# A nanobody against a Streptomyces DSBA-like thioredoxin domain protein

The starting nanobody lay against a largely helical face of a Streptomyces DSBA-like thioredoxin domain protein, using all three CDRs and part of its framework. All structures and binding outcomes here were computed, and none was tested experimentally.

Target sequence: MSDSTPVGTTARPVLDVWCELQCPDCRTALDDLRALRARYGDRLELRLRHFPLEKHKYAFAGAQAAEEAAVQGQGWAYVEAVLGRVEELERKGEPFLVKVARELGLDAEEFDTALIDGRHILIVDADQAEGKAIGVTGTPTYVIGDERLDGGKSQEGLRERIEEIADRLLGEREA

Starting nanobody: DVQLVESGGGLVQPGGSLRLSCAASESIADMPYMAWYRQGPGEQRELVAVIARKGFQQYADSVKGRFTISRDNAKNMVYLLMSNLRPEDTAVYYCNRLTWGPWGQGTQVTVSS

Backbone model:
């Protein structure tokens, strides 16, 4: 193995995406996330971080639902499915979250139980608390390296900036 | 907004017990969750216990088996029974509705030998 297995900034870059499932701007961000996934594959880790906005009644339930879907092996598929139908979540609420789980072939009975018993609350709360601590105020917000990029008002140019940072970090890792 | 007033803190020796109380200014019966948080010196506020309207409870790993959350909807009260206290449990304790709502003054718990 090379002497390039260091700790810290030379590890595989992580893109944290602070997001919630009732946010239309997070829906818009999905195309950019797919493009980043296609370009970088395993060289860039895309990590969803929960940031349920208080104004969105079902965002906290949606975050718990995403965690349960991840436990059942389909976290990103679930997030994309719900965000693709964000207006239905707004209208129908928690029954819609369970409906999407059923449509994806997840265990819908266990899924509904997880929303009721709150087993994922601590994970969601910890994410939200960390987001607030680092200055996240809206969704989507991207964090990569030392930069925080606010996508809540405009996503123009953000993917390109993320790519610049990712390429730099990957270059340092190989240097 | 719902006002939440914490009480019952104090100075206690390691291994001791305390019961914290949270009085709500409005009915809590329809609130899906009530919670206790704590904040140690220079630390972020952390969630330590949650109780759902149907009575399900969730605990941070650091307090499992030692803390018990309960609620009395008739009295609009939430409680945290803390047993086998440790110095690292020293913090200001707050109750909240597990959302963005305003925070009360909290109640100080100090565990010192």
């Amino acid at each position: 193995m090379s002497d390039s297995t260091p700790v810290g900034t030379t590890a595989r870059p992580v893109l944290d995406v602070w997001c919630e499932l009732q946010c239309p701007d997070c829906r818009t961000a999905l195309d950019d996330l797919r493009a980043l996934r296609a370009r970088y594959g395993d060289r860039l880790e895309l990590r969803l971080r929960h940031f349920p906005l208080e104004k969105h009644k079902y965002a906290f339930a949606g975050a718990q639902a995403a965690e349960e879907a991840a436990v059942q092996g389909q976290g990103w598929a679930y997030v994309e499915a719900v965000l693709g139908r964000v207006e239905e979540l707004e209208r129908k609420g928690e029954p819609f979250l369970v409906k999407v789980a059923r449509e994806l072939g997840l265990d819908a009975e266990e899924f509904d139980t997880a929303l009721i018993d709150g087993r994922h609350i601590l994970i969601v709360d910890a994410d939200q608390a960390e987001g607030k601590a680092i200055g996240v105020t809206g969704t989507p917000t991207y964090v990569i390296g030392d930069e925080r990029l606010d996508g809540g008002k405009s996503q123009e140019g953000l993917r390109e900036r993320i790519e610049e940072i990712a390429d730099r970090l990957l270059g340092e890792r190989e240097a | 907004d719902v006002q939440l007033v914490e009480s019952g803190g104090g100075l206690v020796q390691p291994g001791g017990s305390l019961r914290l109380s949270c009085a709500a200014s409005e009915s809590i019966a329809d609130m899906p969750y009530m919670a206790w948080y704590r904040q140690g010196p220079g630390e972020q506020r952390e969630l330590v216990a949650v109780i759902a309207r149907k009575g399900f409870q969730q605990y941070a790993d650091s307090v499992k088996g030692r803390f018990t959350i309960s609620r009395d909807n008739a009295k609009n009260m939430v409680y945290l029974l803390m047993s086998n206290l440790r110095p690292e449990d020293t913090a200001v304790y707050y109750c909240n509705r597990l959302t963005w709502g305003p925070w009360g003054q909290g109640t100080q718990v100090t565990v010192s030998s």

Numbering runs sequentially along each chain, without an antibody scheme. The binder's Y33, V50 and L98 gathered around target I121, with Y33 also hydrogen-bonding to the target's L115 backbone and L98 reaching its F60. In CDR2, F56 rested on target I116 and D117, and Q58 hydrogen-bonded to the D117 backbone. Framework Y37 hydrogen-bonded to target D125, while L47 lay against target L122 and D125. In CDR3, W100 touched target F51, E54, Q128 and K132 and bonded to the backbone of target P52.

Each variant was built on, and compared with, the best design so far, called the template. Swaps always refer to binder residues.

## CDR1 and the neighbouring loops

Y33D+L98M was predicted to be strongly deleterious. No reliable pose emerged. Aspartate in CDR1 would put a charge where the tyrosine ring had covered target I121, a plausible cost, although the flexible methionine in CDR3 may have contributed.

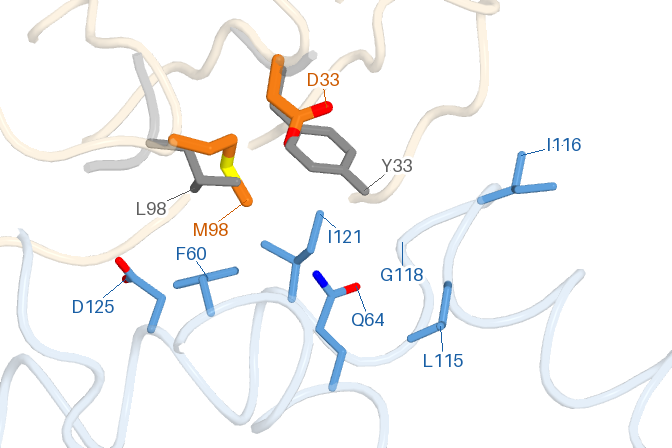
Y33D+L98M overlaid on the earlier pose near target F60 and I121, with old side chains gray, new ones orange and target residues blue. Dashes in these pictures mark polar contacts in a single prediction; some don't hold up in repeat predictions, and the text doesn't count them.

F56I+W100M was predicted to be neutral. Isoleucine kept the contact with target D117 but not I116, methionine held none of tryptophan's contacts, and binder Y37 let go of target D125. The contacts do not explain why this cost so little, but neither aromatic ring seemed essential.

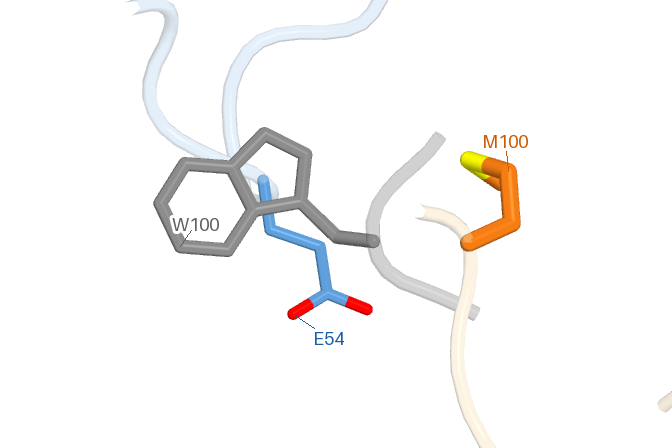
W100M near target E54, with the old binder overlaid on the new pose.

For Y33S+A52S, the prediction was strongly deleterious. The nanobody had no dependable placement. A52 in CDR2 had only grazed target I116, so the likelier cause was shrinking Y33 to a serine too short to cover target I121.

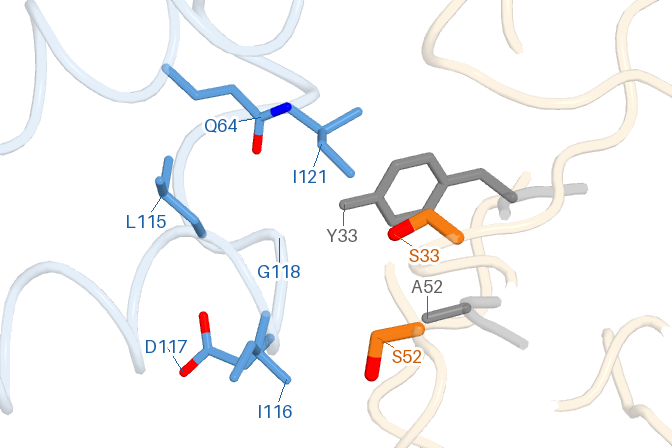
Y33S+A52S near target L115, I116 and I121.

Y33R+G101Q was also predicted to be strongly deleterious, again without a credible pose. Arginine has reach, but its charged tip is probably a poor substitute for a ring beside target I121. Glutamine also added bulk in CDR3, where glycine had just brushed target E54.

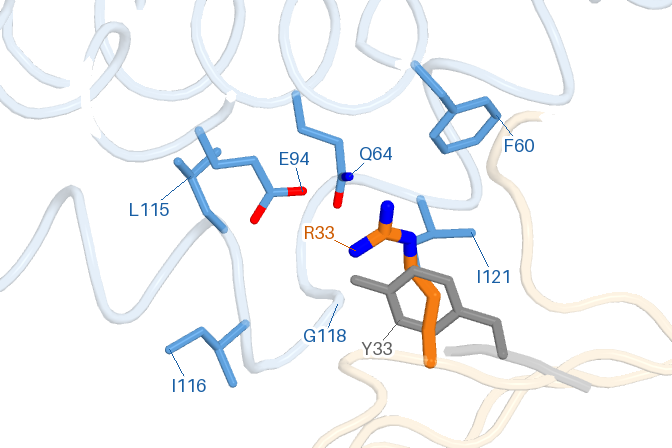
Y33R near target F60, Q64 and I121.

## CDR3 beside target F60, and the CDR2 edge

F56H+T99N was predicted to be beneficial and became the template. Histidine kept only target D117, while asparagine settled against target F60, where threonine had made no lasting contact. Framework Q44 gained a hydrogen bond to the target's A129 backbone, though Y37 lost its packing on target D125. Better coverage of F60 may have helped, as might a more polar ring beside an aspartate.

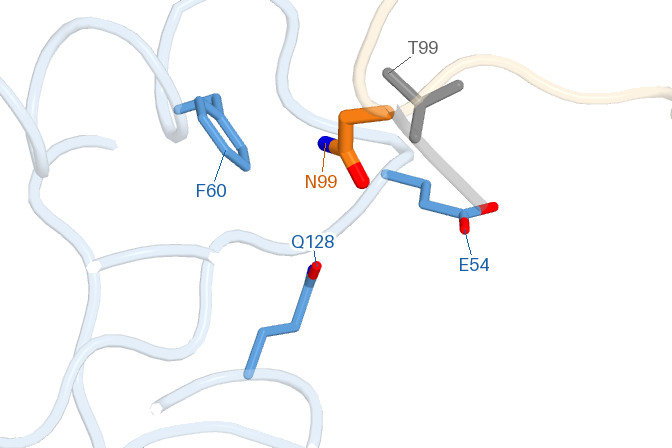
T99N near target E54, F60 and Q128.

L98Y+N99G came next and was predicted to be deleterious. Tyrosine touched target F60 and I121 as leucine had, but glycine gave up F60 and merely skimmed target E54. The binder's Q44 hydrogen bond also disappeared. The larger ring apparently could not make up for a bare, more flexible neighbour.

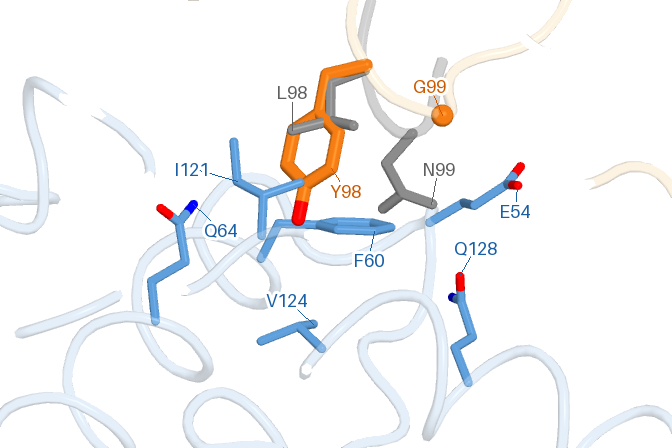
L98Y+N99G near target E54, F60 and I121.

With Y33I+Q58E, the predicted effect was strongly deleterious. No trustworthy pose remained. Isoleucine is hydrophobic but cannot supply tyrosine's hydrogen bond to target L115, and glutamate cannot donate one to the target's D117 backbone, besides bringing like charge near that aspartate. Either could have been responsible.

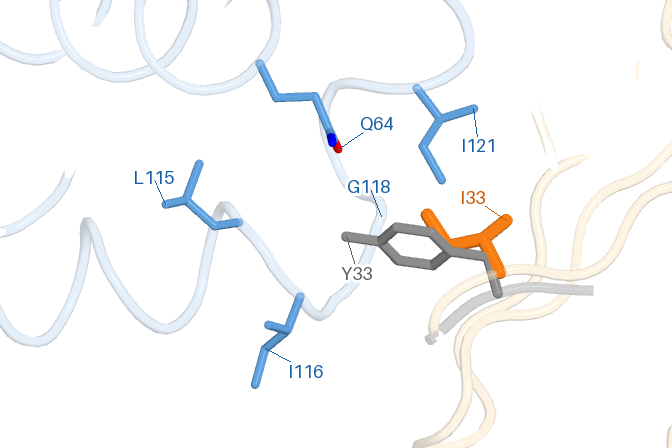
Y33I near target L115, G118 and I121.

## The patch around target I121 and its rim

P32K+A52L was predicted to be beneficial, and both swaps were carried forward. In CDR1, lysine formed a salt bridge with target E94, where proline had held no steady contact. In CDR2, leucine reached target I121, whereas alanine had only brushed I116 and D117. Binder Y33 switched its hydrogen bond from target L115 to Q64, Y37 regained its packing on target D125, and W100 lay against target E54. The Q44 hydrogen bond and N99's contact with target F60 were lost. Charge pairing and hydrophobic filling could both have contributed.

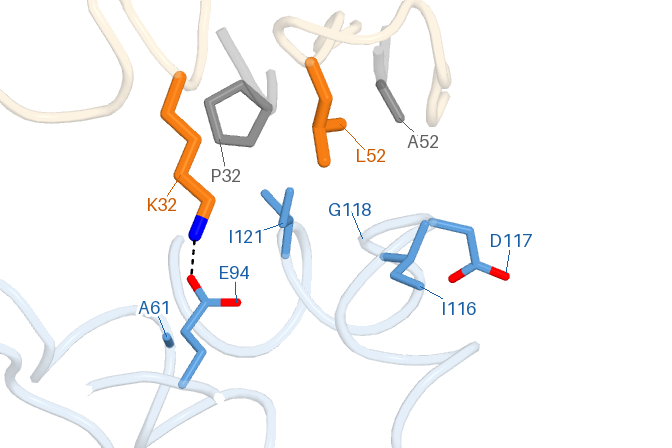
P32K+A52L near target E94, I116 and I121.

Y33H+L52Y was predicted to be strongly deleterious. The complex no longer had a convincing pose. Histidine is shorter and more polar than the tyrosine that spanned target F60, I121 and Q64, while a tyrosine at binder position 52 may have crowded target I121.

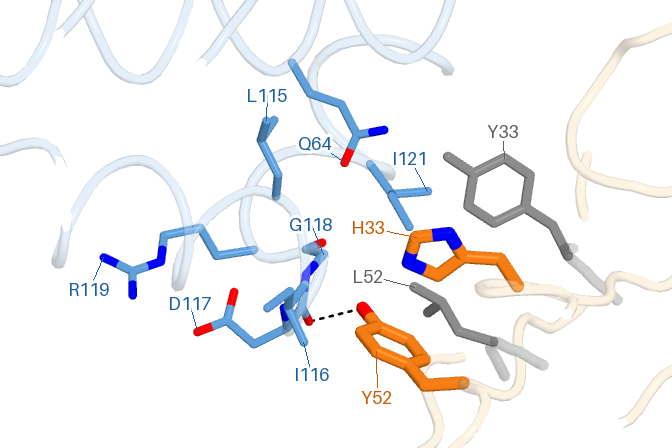
Y33H+L52Y near target Q64, G118 and I121.

The prediction for Q58M+L98Y was strongly deleterious too. Methionine still lay on target G118 and R119 but could not keep glutamine's hydrogen bond to the D117 backbone. Y98 retained target F60 and bonded to D125, yet left I121. Binder L52 also left I121, and Y37 stopped packing on D125, suggesting a general loosening.

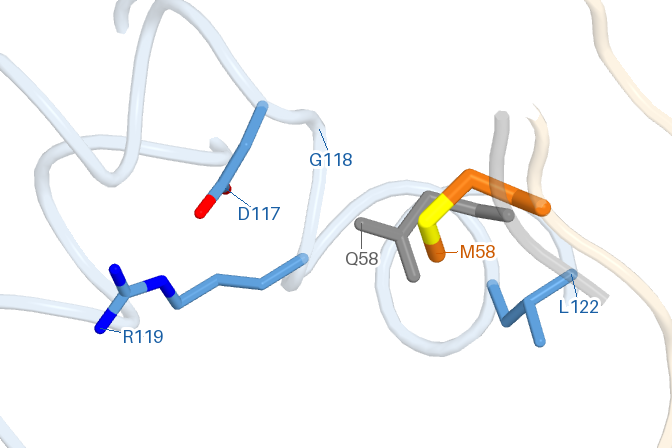
Q58M near target D117, G118 and R119.

Y33L+L98Y was predicted to be deleterious. Leucine preserved the packing on target F60 and I121, perhaps why a pose survived, but lacked the hydroxyl for Q64. Y98 traded target I121 for D125, and binder Y37 lost D125 altogether, as though the new ring had displaced it.

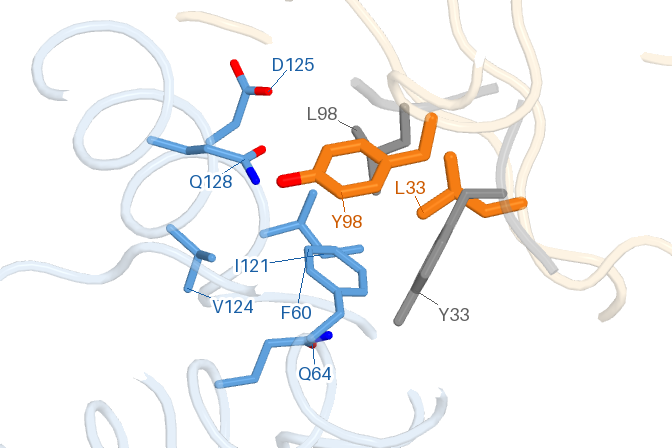
Y33L+L98Y near target F60, Q64, I121 and D125.

K32R+L52F was predicted to be strongly deleterious. Arginine kept the salt bridge to target E94 and touched target Y58, but came close to the like charge of target K57. Phenylalanine lay on target G118 and I121, and binder Q58 reached I121 too. However, binder Y33 and V50 both lost I121, and Y37 lost its packing on target D125. Repulsion and crowding were both plausible causes.

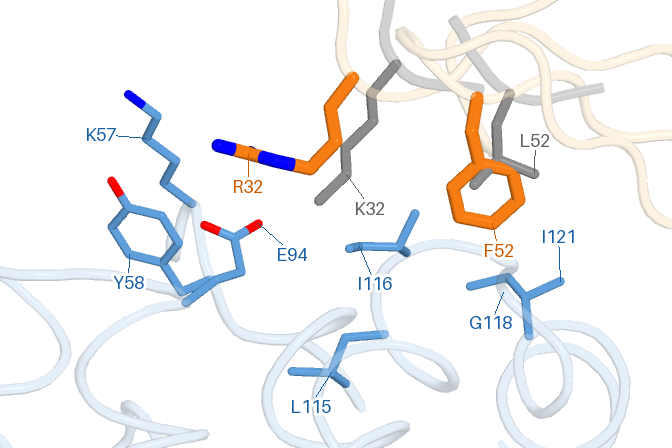
K32R+L52F near target K57, Y58, E94 and I121.

For L52G+N99L, the predicted effect was deleterious. Glycine abandoned target I121, and leucine found no partner where asparagine had, in this template, hydrogen-bonded to target Q128. Binder Y33 regained the target's L115 backbone and G118, while Y37 lost its packing on D125. Removing both hydrophobic filling and a polar contact probably outweighed Y33's gains.

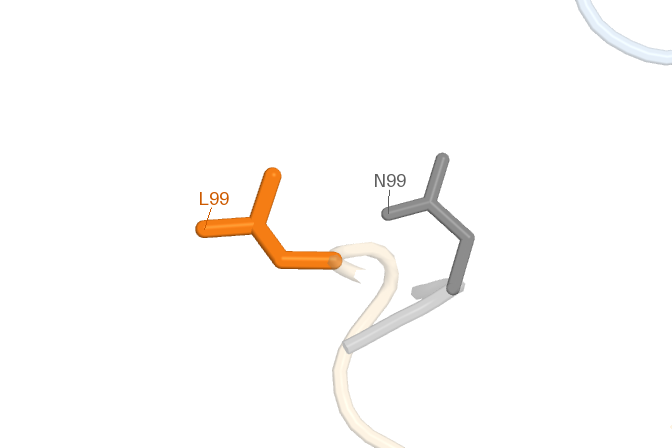
N99L, with the old binder overlaid on the new pose and no target residue close enough to draw.

## The CDR2 and CDR3 flanks

H56K+L98I was predicted to be neutral. Lysine rested on target D117 as histidine had, without forming a salt bridge. Isoleucine kept target F60 but not I121, and binder N99 returned to F60. Position 98 apparently did not need to touch I121.

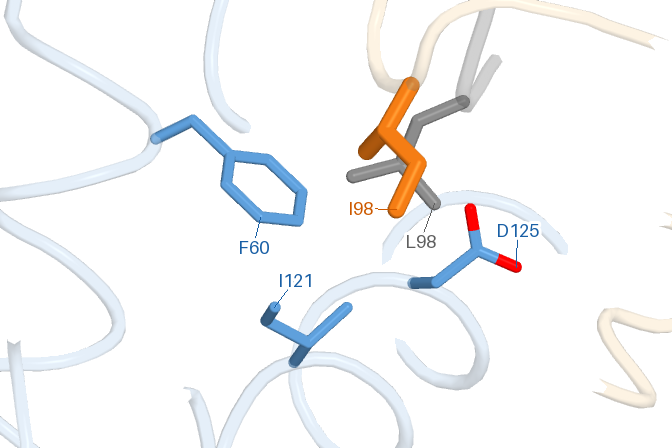
L98I near target F60, I121 and D125.

Y33E+L52F was predicted to be strongly deleterious, leaving no well-defined pose. Glutamate would place a charge against target F60 and I121, while phenylalanine might again have crowded the space that leucine filled.

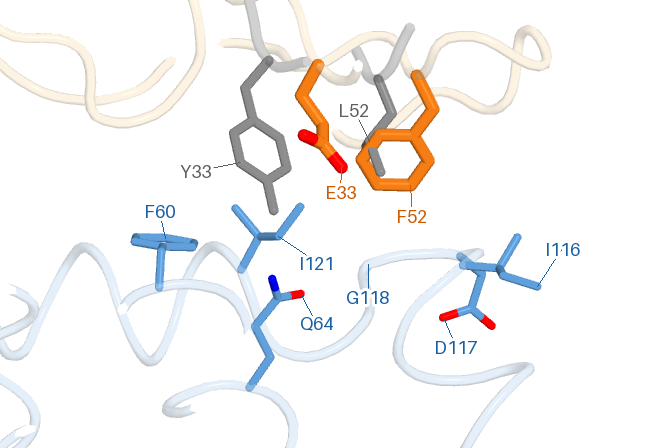
Y33E+L52F near target F60, Q64 and I121.

A neutral effect was predicted for H56M+N99S. Methionine maintained the contact with target D117. Serine lost the hydrogen bond to target Q128 and only grazed E54, F60 and Q128, so that bond seemed dispensable in this pairing.

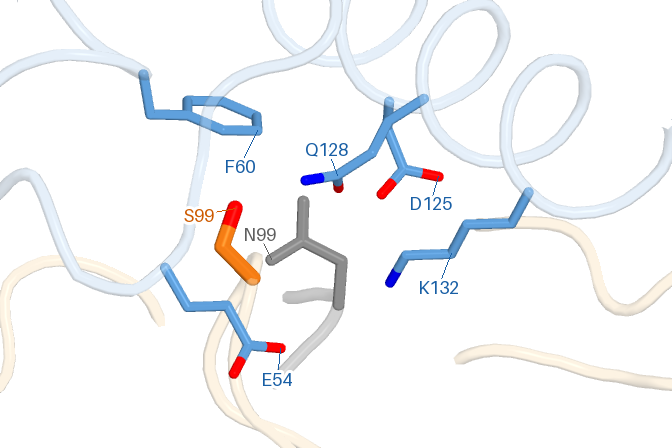
N99S near target E54, F60 and Q128.

L98V+G101S was predicted to be beneficial and was kept. Valine held target F60 while releasing I121. Serine, where glycine had no stable contact, hydrogen-bonded to target E54 through both backbone and side chain. Binder N99 regained F60, and W100 left E54. Since the earlier neutral variant with I98 had rearranged F60 contacts similarly, serine was the likelier source of the gain, though it was never tried alone.

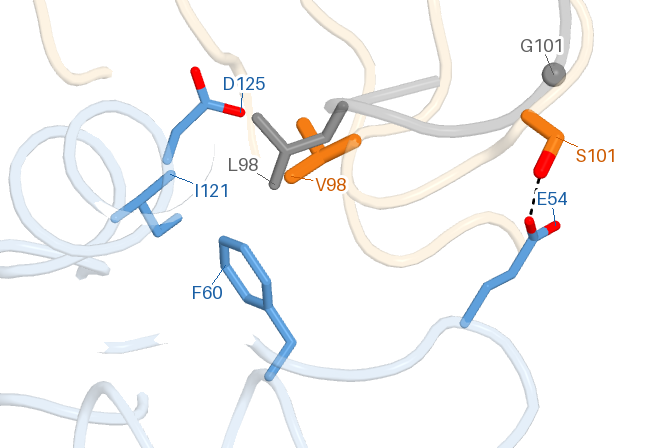
L98V+G101S near target E54, F60 and I121.

## What the target wants

That variant was the best overall, combining P32K+A52L+F56H+L98V+T99N+G101S. It was predicted to be a large improvement on the start, with a confidently modelled interface.

Final nanobody: DVQLVESGGGLVQPGGSLRLSCAASESIADMKYMAWYRQGPGEQRELVAVILRKGHQQYADSVKGRFTISRDNAKNMVYLLMSNLRPEDTAVYYCNRVNWSPWGQGTQVTVSS

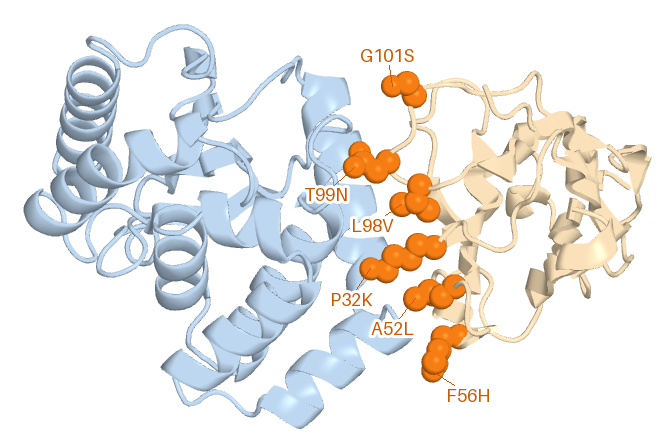
The final complex, with the target pale blue, the binder pale orange and side chains changed from the start as orange spheres.

Because swaps came in pairs, individual preferences remain inferences. The predictions favored hydrophobic cover over target F60 and I121, centred on binder Y33, whose hydroxyl also reached target Q64. Every variant replacing that tyrosine fared worse. Beside it and V50, leucine suited position 52 better than glycine or an aromatic ring, and a modest aliphatic residue suited position 98 better than tyrosine.

Around that core, the predictions favored matched polar partners: binder K32 for target E94, Q58 for the D117 backbone, S101 for E54, and a small polar residue at 99 near F60 and Q128. Framework Y37 and L47, never swapped, covered target D125 and L122. Binder position 56 tolerated varied side chains, and W100 appeared replaceable. The changes to avoid, on these predictions, were charged or small residues at 33, bulky rings at 52 or 98, loss of the amide at 58, and arginine at 32, which approached target K57.